How does a small protein hold on to a surface that is oily in some places and charged in others? Covering a nonpolar patch is usually favorable, but covering a charge strips away its water, and the binder has to offer something in exchange. Our site, on the SsrA-binding protein of Gammaproteobacteria, poses both problems, with aromatic side chains lying among acidic and basic ones.

Here is the target: MSQTKSSTIALNRRARHEFFIEERFEAGLSLLGWEVKSLRAGKCNLTDAYVLLKNNEAWVIGVHIQPLIAASTHVIADPTRTRKLLLRAREIDRLFGEVKQKGHTCIPLAMYWSGGRAKIEIALVKGKQLHDKRDAEKDRDWKREKARVMRNRG

And here is our starting binder, a nanobody of 121 residues: QVQLVESGGGSVQAGGSLRLSCAASGVYKLFHDLGWFRQAPGKQREFVAAINRKSGTTYYADSVKGRFTITRDNAKNTMYLQMDSLKPEDTAVYYCNARQKLSESFSRNYWGQGTQVTVSS

Folding the sequences together gives this model.
């Protein structure tokens, strides 16, 4: 109870500006002991992360969990290791159908405590144009030039 | 959070060489492609070279083929541009780029701050 009013570990504010959010899901996470300790200290960043759908499973890539200084001396603590998401089978099917067929992607929005466990909110999203025109021009330039070069090579 | 930091720019005489480096912090494994662009004053930014992070497949603009070589070192989260036989028209600010592919129609692009390359005749 005394934990209290703050259940939030991390928010992905970038995602809300980059994307139209179409559908949200709560997922569990397969975490290592050092990661749980780090999350209790609030050491998590979602800014660059995304959800990978592969082999009928969902994984979150690019979630940064900073190891605590007191982490076990011989543990190889990869702050950005790929982590499996725990979702119901029908939710997995929903995600695969929407991302594969409609050109959408899946992005984590938030991480928080619920029932003493860490949870992650993920969303089916559709990309916006970048809100900064300079960023949109840079992305368009990259795609155009790479496509030209790749066609010429092949 | 991803940051890209270029180094290795400077001034050289025509025919000289420079090697640019781009160090990535944050989550390097997110990137599908790494590359270099350049922009001369008053000109549009143009593509120079790219490398696929996983496969190492390389791509070059016609204007630099045979003179420039892009490489990457996945263990050091760093990519390089070796620039040989430099010409005055290579003078520009060189920008390192990393592309995170999120779908077939949407990518995030990360850019460095730029490093100046000046080639004197």
């Amino acid at each position: 109870m005394s934990q209290t009013k703050s259940s939030t570990i991390a928010l992905n504010r970038r995602a809300r500006h980059e994307f139209f959010i179409e559908e949200r899901f709560e997922a569990g996470l397969s975490l290592l002991g050092w990661e749980v300790k780090s999350l209790r200290a609030g050491k998590c960043n979602l800014t660059d992360a995304y959800v990978l759908l592969k082999n009928n499973e969902a994984w979150v890539i690019g979630v940064h969990i900073q190891p605590l200084i007191a982490a076990s001396t011989h543990v190889i603590a990869d702050p950005t290791r790929t982590r499996k998401l725990l979702l119901r089978a029908r939710e997995i099917d929903r995600l695969f159908g929407e991302v594969k067929q409609k050109g959408h992607t899946c992005i984590p929005l938030a991480m928080y405590w619920s029932g003493g466990r860490a949870k992650i909110e993920i969303a089916l999203v559709k990309g916006k144009q970048l809100h900064d025109k300079r960023d949109a021009e840079k992305d368009r330039d990259w795609k155009r030039e790479k496509a030209r070069v790749m066609r010429n090579r092949g | 959070q991803v940051q890209l930091v270029e180094s290795g720019g400077g001034s050289v005489q025509a025919g000289g060489s420079l090697r640019l480096s781009c160090a990535a912090s944050g989550v390097y494994k997110l990137f599908h492609d790494l590359g270099w662009f350049r922009q001369a004053p008053g000109k549009q930014r143009e593509f120079v070279a790219a490398i696929n992070r996983k496969s190492g497949t390389t791509y070059y603009a016609d204007s630099v083929k045979g003179r420039f070589t892009i490489t990457r070192d996945n263990a050091k989260n760093t990519m390089y541009l070796q620039m040989d036989s430099l010409k005055p028209e290579d003078t520009a600010v060189y920008y390192c780029n990393a592309r995170q592919k999120l779908s077939e129609s949407f990518s995030r692009n990360y850019w460095g701050q730029g490093t100046q390359v000046t080639v004197s005749s």

We number each chain sequentially, without an antibody numbering scheme. Every structure and outcome is computed rather than measured, with each effect coming from a comparison of predicted interfaces. Each mutant is built on the running best and judged against it.

## Mutant 1: N97S

We begin in the binder's CDR3, where N97 only grazes the target's W142. The N97S variant's predicted affinity stays about level with the running best. Serine hydrogen-bonds to W142 and rests against it, and the binder's N109 and W111 also reach that ring. The added contacts bring no clear gain, so we keep asparagine.

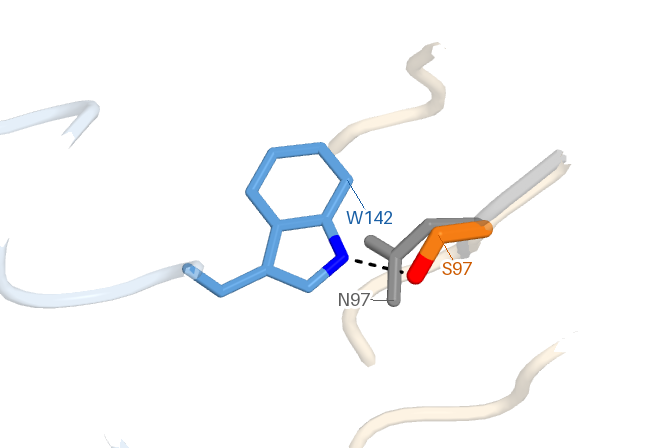
N97S beside the target's W142, with the old side chain in gray, the new one in orange and target residues in blue. Only one of the repeated predictions is pictured each time, with dashes for its possible hydrogen bonds; the discussion ignores those that don't recur across predictions.

## Mutant 2: N97G

Now we remove that lightly touching side chain altogether. By prediction, N97G renders the binder no more or less sticky toward the target. Glycine still skims W142, and the binder's W111 gains contact with the ring while its A50 loses it. The asparagine side chain seems to contribute little, and the running best stands.

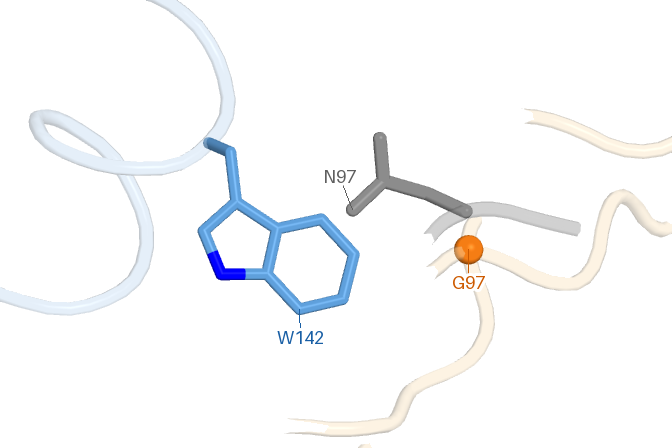
N97G near the target's W142.

## Mutant 3: D33W

In CDR1, D33 lies against the target's W142 and forms a salt bridge with K146. In this model, D33W appears to leave the binder far worse at binding. No reliable pose emerges, so we have no new contacts to inspect. Tryptophan cannot supply the charge that pairs with K146, and its bulk may crowd W142. Aspartate stays.

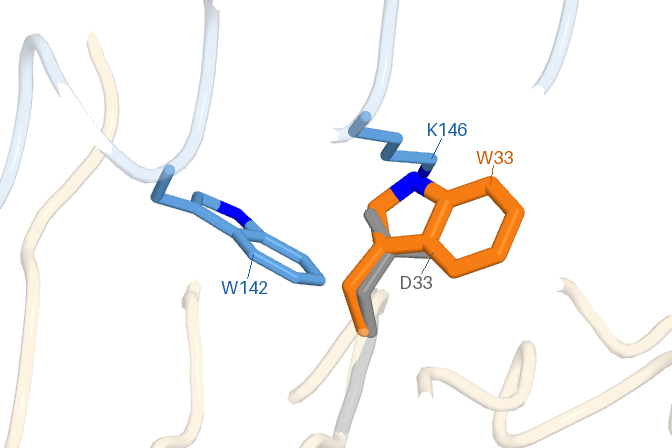
D33W laid onto the earlier design's pose, with the target's W142 and K146.

## Mutant 4: L102F

The CDR3 residue L102 nestles against the target's Y50 and T105, and its backbone hydrogen-bonds to T105. The L102F variant's predicted affinity sinks below the running best. Phenylalanine reaches further, adding the target's F19 and I107, but the backbone bond disappears, as does the bond from the binder's R108 to the backbone of the target's D48. The ring probably fits only by disturbing the loop, so we keep leucine.

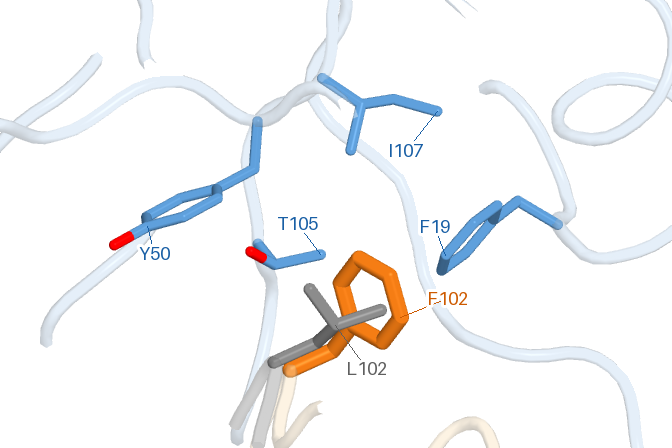
L102F among the target's F19, Y50, T105 and I107.

## Mutant 5: Q100L

Nearby in CDR3, Q100 makes a hydrogen bond to the backbone of the target's D48. In the calculation, Q100L renders the binder much less sticky, and the complex has no dependable pose. Leucine is similar in size but has no polar tip, so it would likely leave that backbone group without its partner. We keep glutamine.

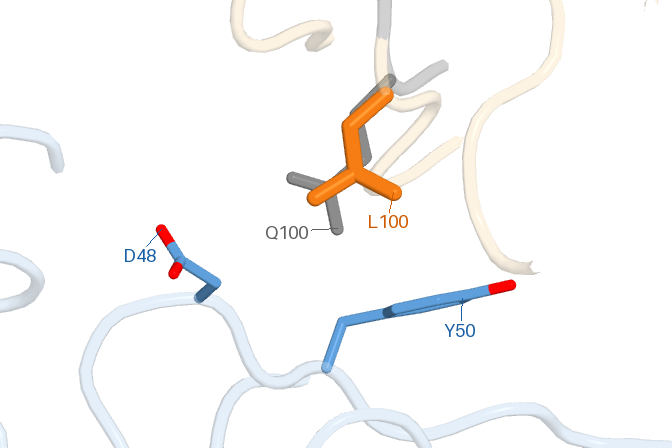
Q100L laid onto the earlier design's pose, with the target's D48 and Y50.

## Mutant 6: F106V

Further along CDR3, F106 leans on the target's F19 and G127. In this model, F106V appears to leave the binder better at binding. Valine settles against the target's G103 and H104 instead, while the binder's S103 gains a hydrogen bond to the H104 backbone and contact with T105. A smaller side chain may let the loop lie closer to this strand. F106V becomes the running best.

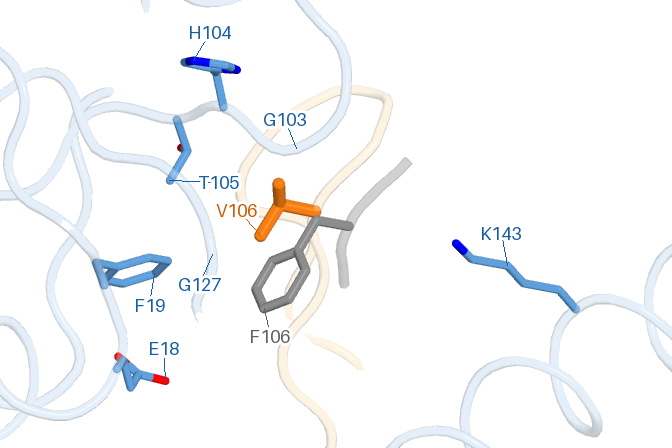
F106V with nearby target residues, including F19, G103, H104, T105 and G127.

## Mutant 7: Y110H

At the end of CDR3, Y110 hydrogen-bonds to the target's R14 and D48. The Y110H variant's predicted affinity stays roughly level with the running best. The shorter histidine hardly reaches either residue, and the salt bridge from the binder's R45 to the target's D141 also goes. The contacts do not explain why this costs so little. Without a gain, we retain tyrosine.

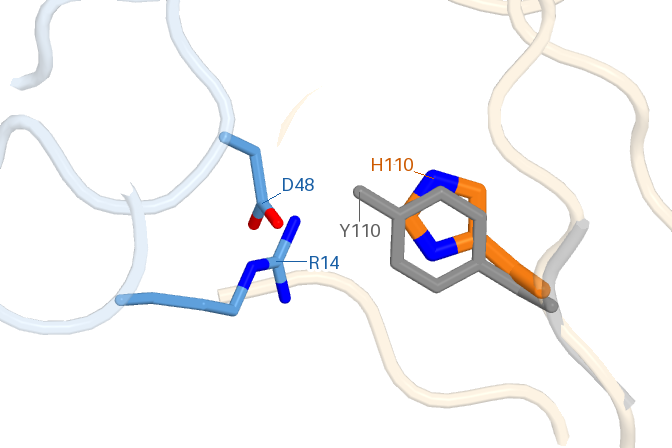
Y110H beside the target's R14 and D48.

## Mutant 8: R108Y

The binder's R108, also in CDR3, forms a salt bridge with the target's E18 and a hydrogen bond to the D48 backbone, while lying against the like-charged R14. By prediction, R108Y renders the binder far less sticky, with no trustworthy pose. Tyrosine removes the repulsion from R14, but giving up the charge and flexible reach of arginine apparently matters much more. Arginine stays.

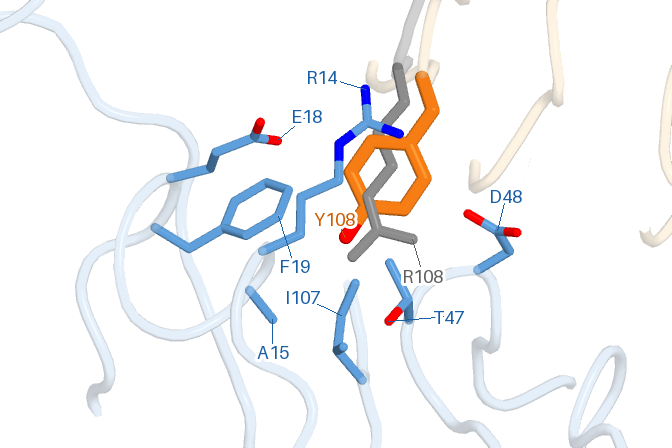
R108Y laid onto the earlier design's pose, with target residues including R14, E18 and D48.

## Mutant 9: V106I

We return to the binder's V106, which rests on the target's G103 and H104. In this model, V106I appears to leave the binder no better or worse at binding. Isoleucine adds contacts with the target's F19 and T105, while the binder's S103 loses its packing on T105. Either branched aliphatic residue seems to suit this spot better than phenylalanine. We continue with valine.

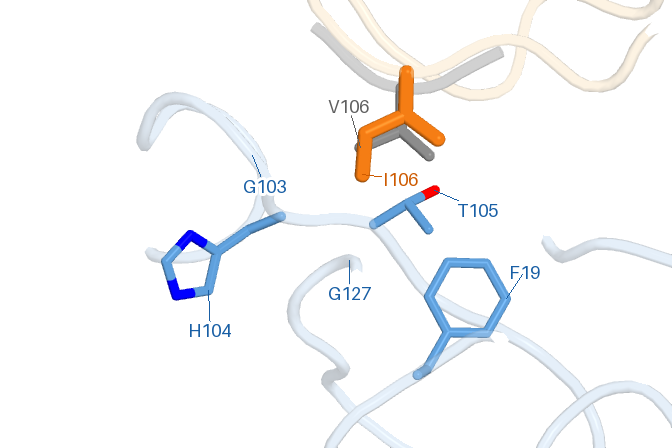
V106I among the target's F19, G103, H104, T105 and G127.

## Mutant 10: L102Y

Next, tyrosine replaces the leucine that sits on the target's Y50 and T105. The L102Y variant's predicted affinity sinks far below the running best, and no convincing pose is found. Together with L102F, this suggests that an aromatic ring fits poorly here. The hydroxyl may add the cost of burying a polar group, although the two mutants also differ at position 106. Leucine remains.

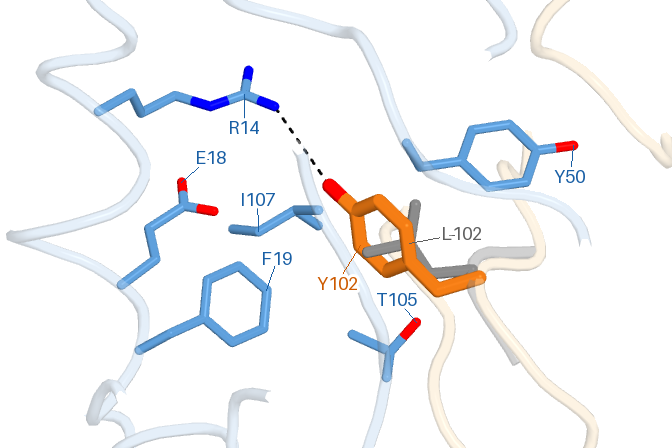
L102Y laid onto the earlier design's pose, with target residues including F19, Y50, T105 and I107.

## Mutant 11: N97H

Back at N97, with its glancing contact on the target's W142, we try a ring. In the calculation, N97H renders the binder about as sticky as before. Histidine does pack against W142, while the binder's V27 and L30 each lose a contact elsewhere. With serine, glycine and histidine all tolerated, this position seems to have little influence. The running best is unchanged.

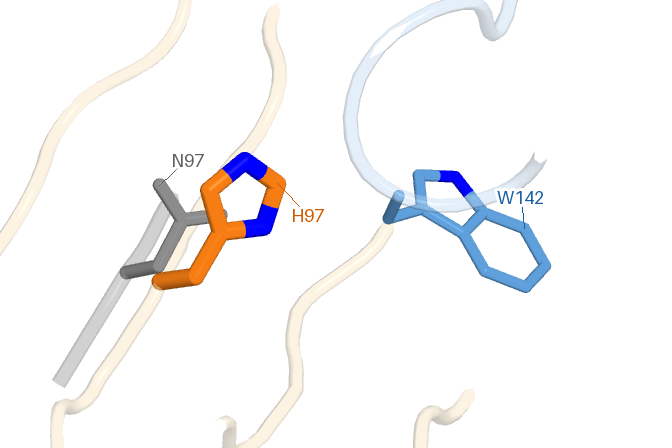
N97H against the target's W142.

## Mutant 12: L30K

In CDR1, L30 is tucked against the target's D48, Y50, I61 and G62. In this model, L30K appears to leave the binder much worse at binding. The nanobody adopts a different pose, in which lysine only brushes the target's D48 and E145. The original patch is largely nonpolar despite D48, and probably cannot accommodate a buried charge. We keep leucine.

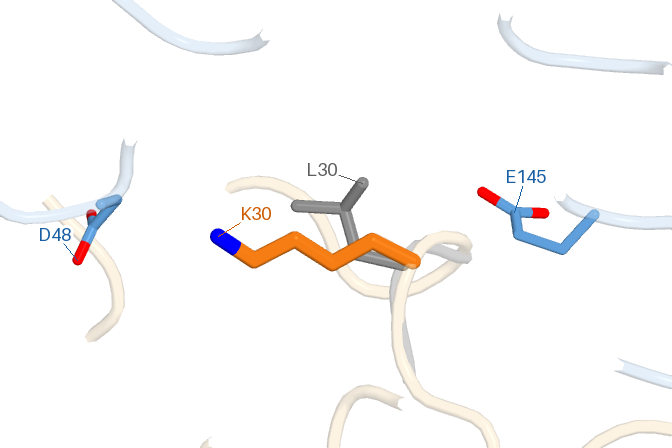
L30K with the old binder laid onto the new pose, near the target's D48 and E145.

## Mutant 13: R108E

Now we reverse the charge of R108, which sits beside the target's R14 and bonds to E18 and the D48 backbone. The R108E variant's predicted affinity falls far below the running best, without a credible pose. Glutamate might pair with R14, but it would face the acidic E18 and could not donate the hydrogen bond. As with tyrosine, losing arginine's polar partnerships is the likely cause, so arginine stays.

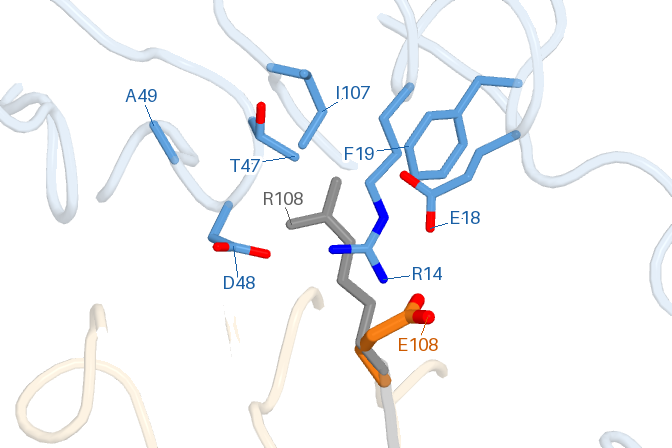
R108E laid onto the earlier design's pose, with target residues including R14, E18 and D48.

## Mutant 14: E104G

The CDR3 residue E104 has no steady contact with the target. By prediction, E104G renders the binder stickier. Glycine itself only skims the target's V99 and H104, but its neighbor, the binder's S103, now hydrogen-bonds to the backbone of the target's V51. The backbone bond to the target's T105 also passes from L102 to S103. Glycine's freedom may let the loop fit these strands more comfortably. The running best is now F106V/E104G.

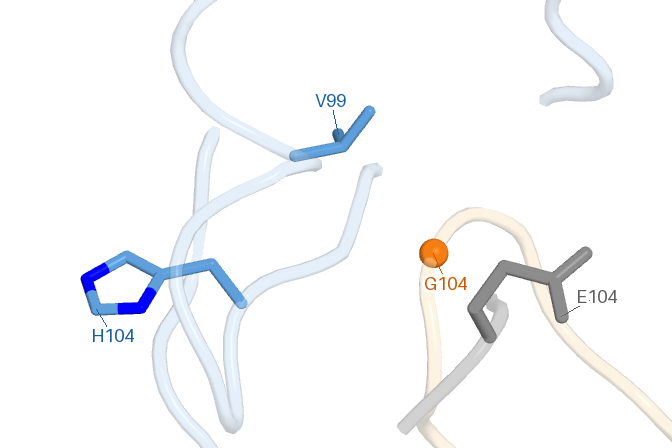
E104G near the target's V99 and H104.

## Mutant 15: F31L

In CDR1, F31 likewise makes no lasting contact with the target. In this model, F31L appears to leave the binder better at binding. Leucine makes no steady contact either. The neighboring L30 regains its packing on the target's Y50, lost in the previous mutant, while a few other contacts disappear. A shift in CDR1 is plausible, but the contacts do not settle the reason. We carry F31L forward.

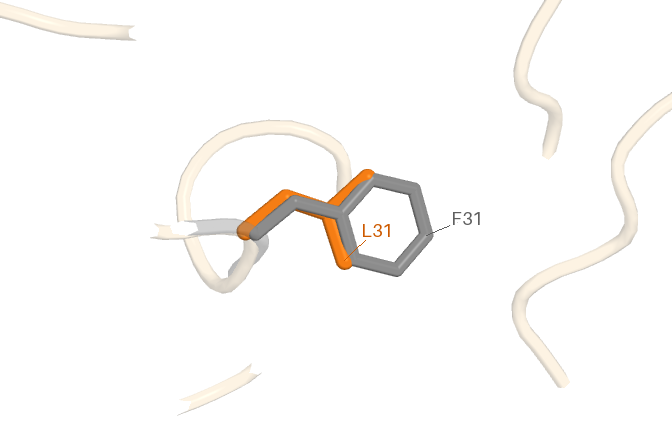
F31L, with no target residue close enough to be drawn.

## What this target wants

The best design overall is F31L/E104G/F106V, with a confidently modelled interface and far better predicted binding than the start.

Its sequence is: QVQLVESGGGSVQAGGSLRLSCAASGVYKLLHDLGWFRQAPGKQREFVAAINRKSGTTYYADSVKGRFTITRDNAKNTMYLQMDSLKPEDTAVYYCNARQKLSGSVSRNYWGQGTQVTVSS

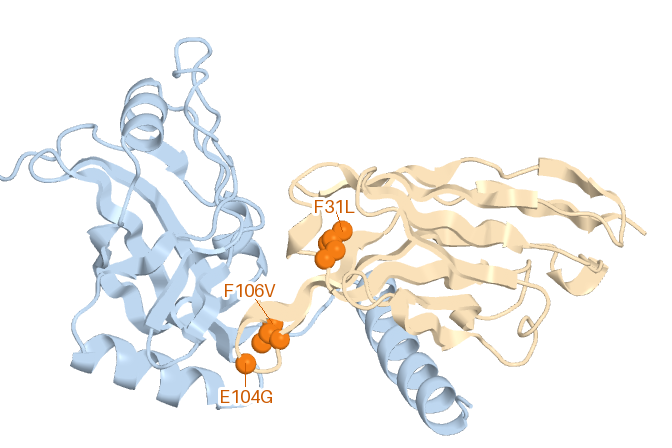
The whole final complex, with the target in pale blue, the binder in pale orange and the side chains that differ from the start as orange spheres.

The predictions favor keeping three polar anchors on the binder: an acidic D33 for the target's K146, a hydrogen-bonding Q100 for the D48 backbone, and a basic R108 for E18 and that same backbone. They favor leucine at binder positions 30 and 102, both against the target's Y50. The binder's F37, R45, F47 and Y59 also contact the helix bearing W142, though we have not tested them.

Around these anchors, the predictions favor modest side chains: valine or isoleucine at 106, glycine at 104 and leucine at 31. Position 97 is permissive, and 110 accepts histidine as well as tyrosine. They argue against aromatic rings at 102, lysine at 30, and any replacement that gives up an anchor's polar bonds. On this surface, extra contacts alone do not reliably improve predicted binding, and a residue that hardly touches the target can still matter, perhaps through the way it shapes its loop.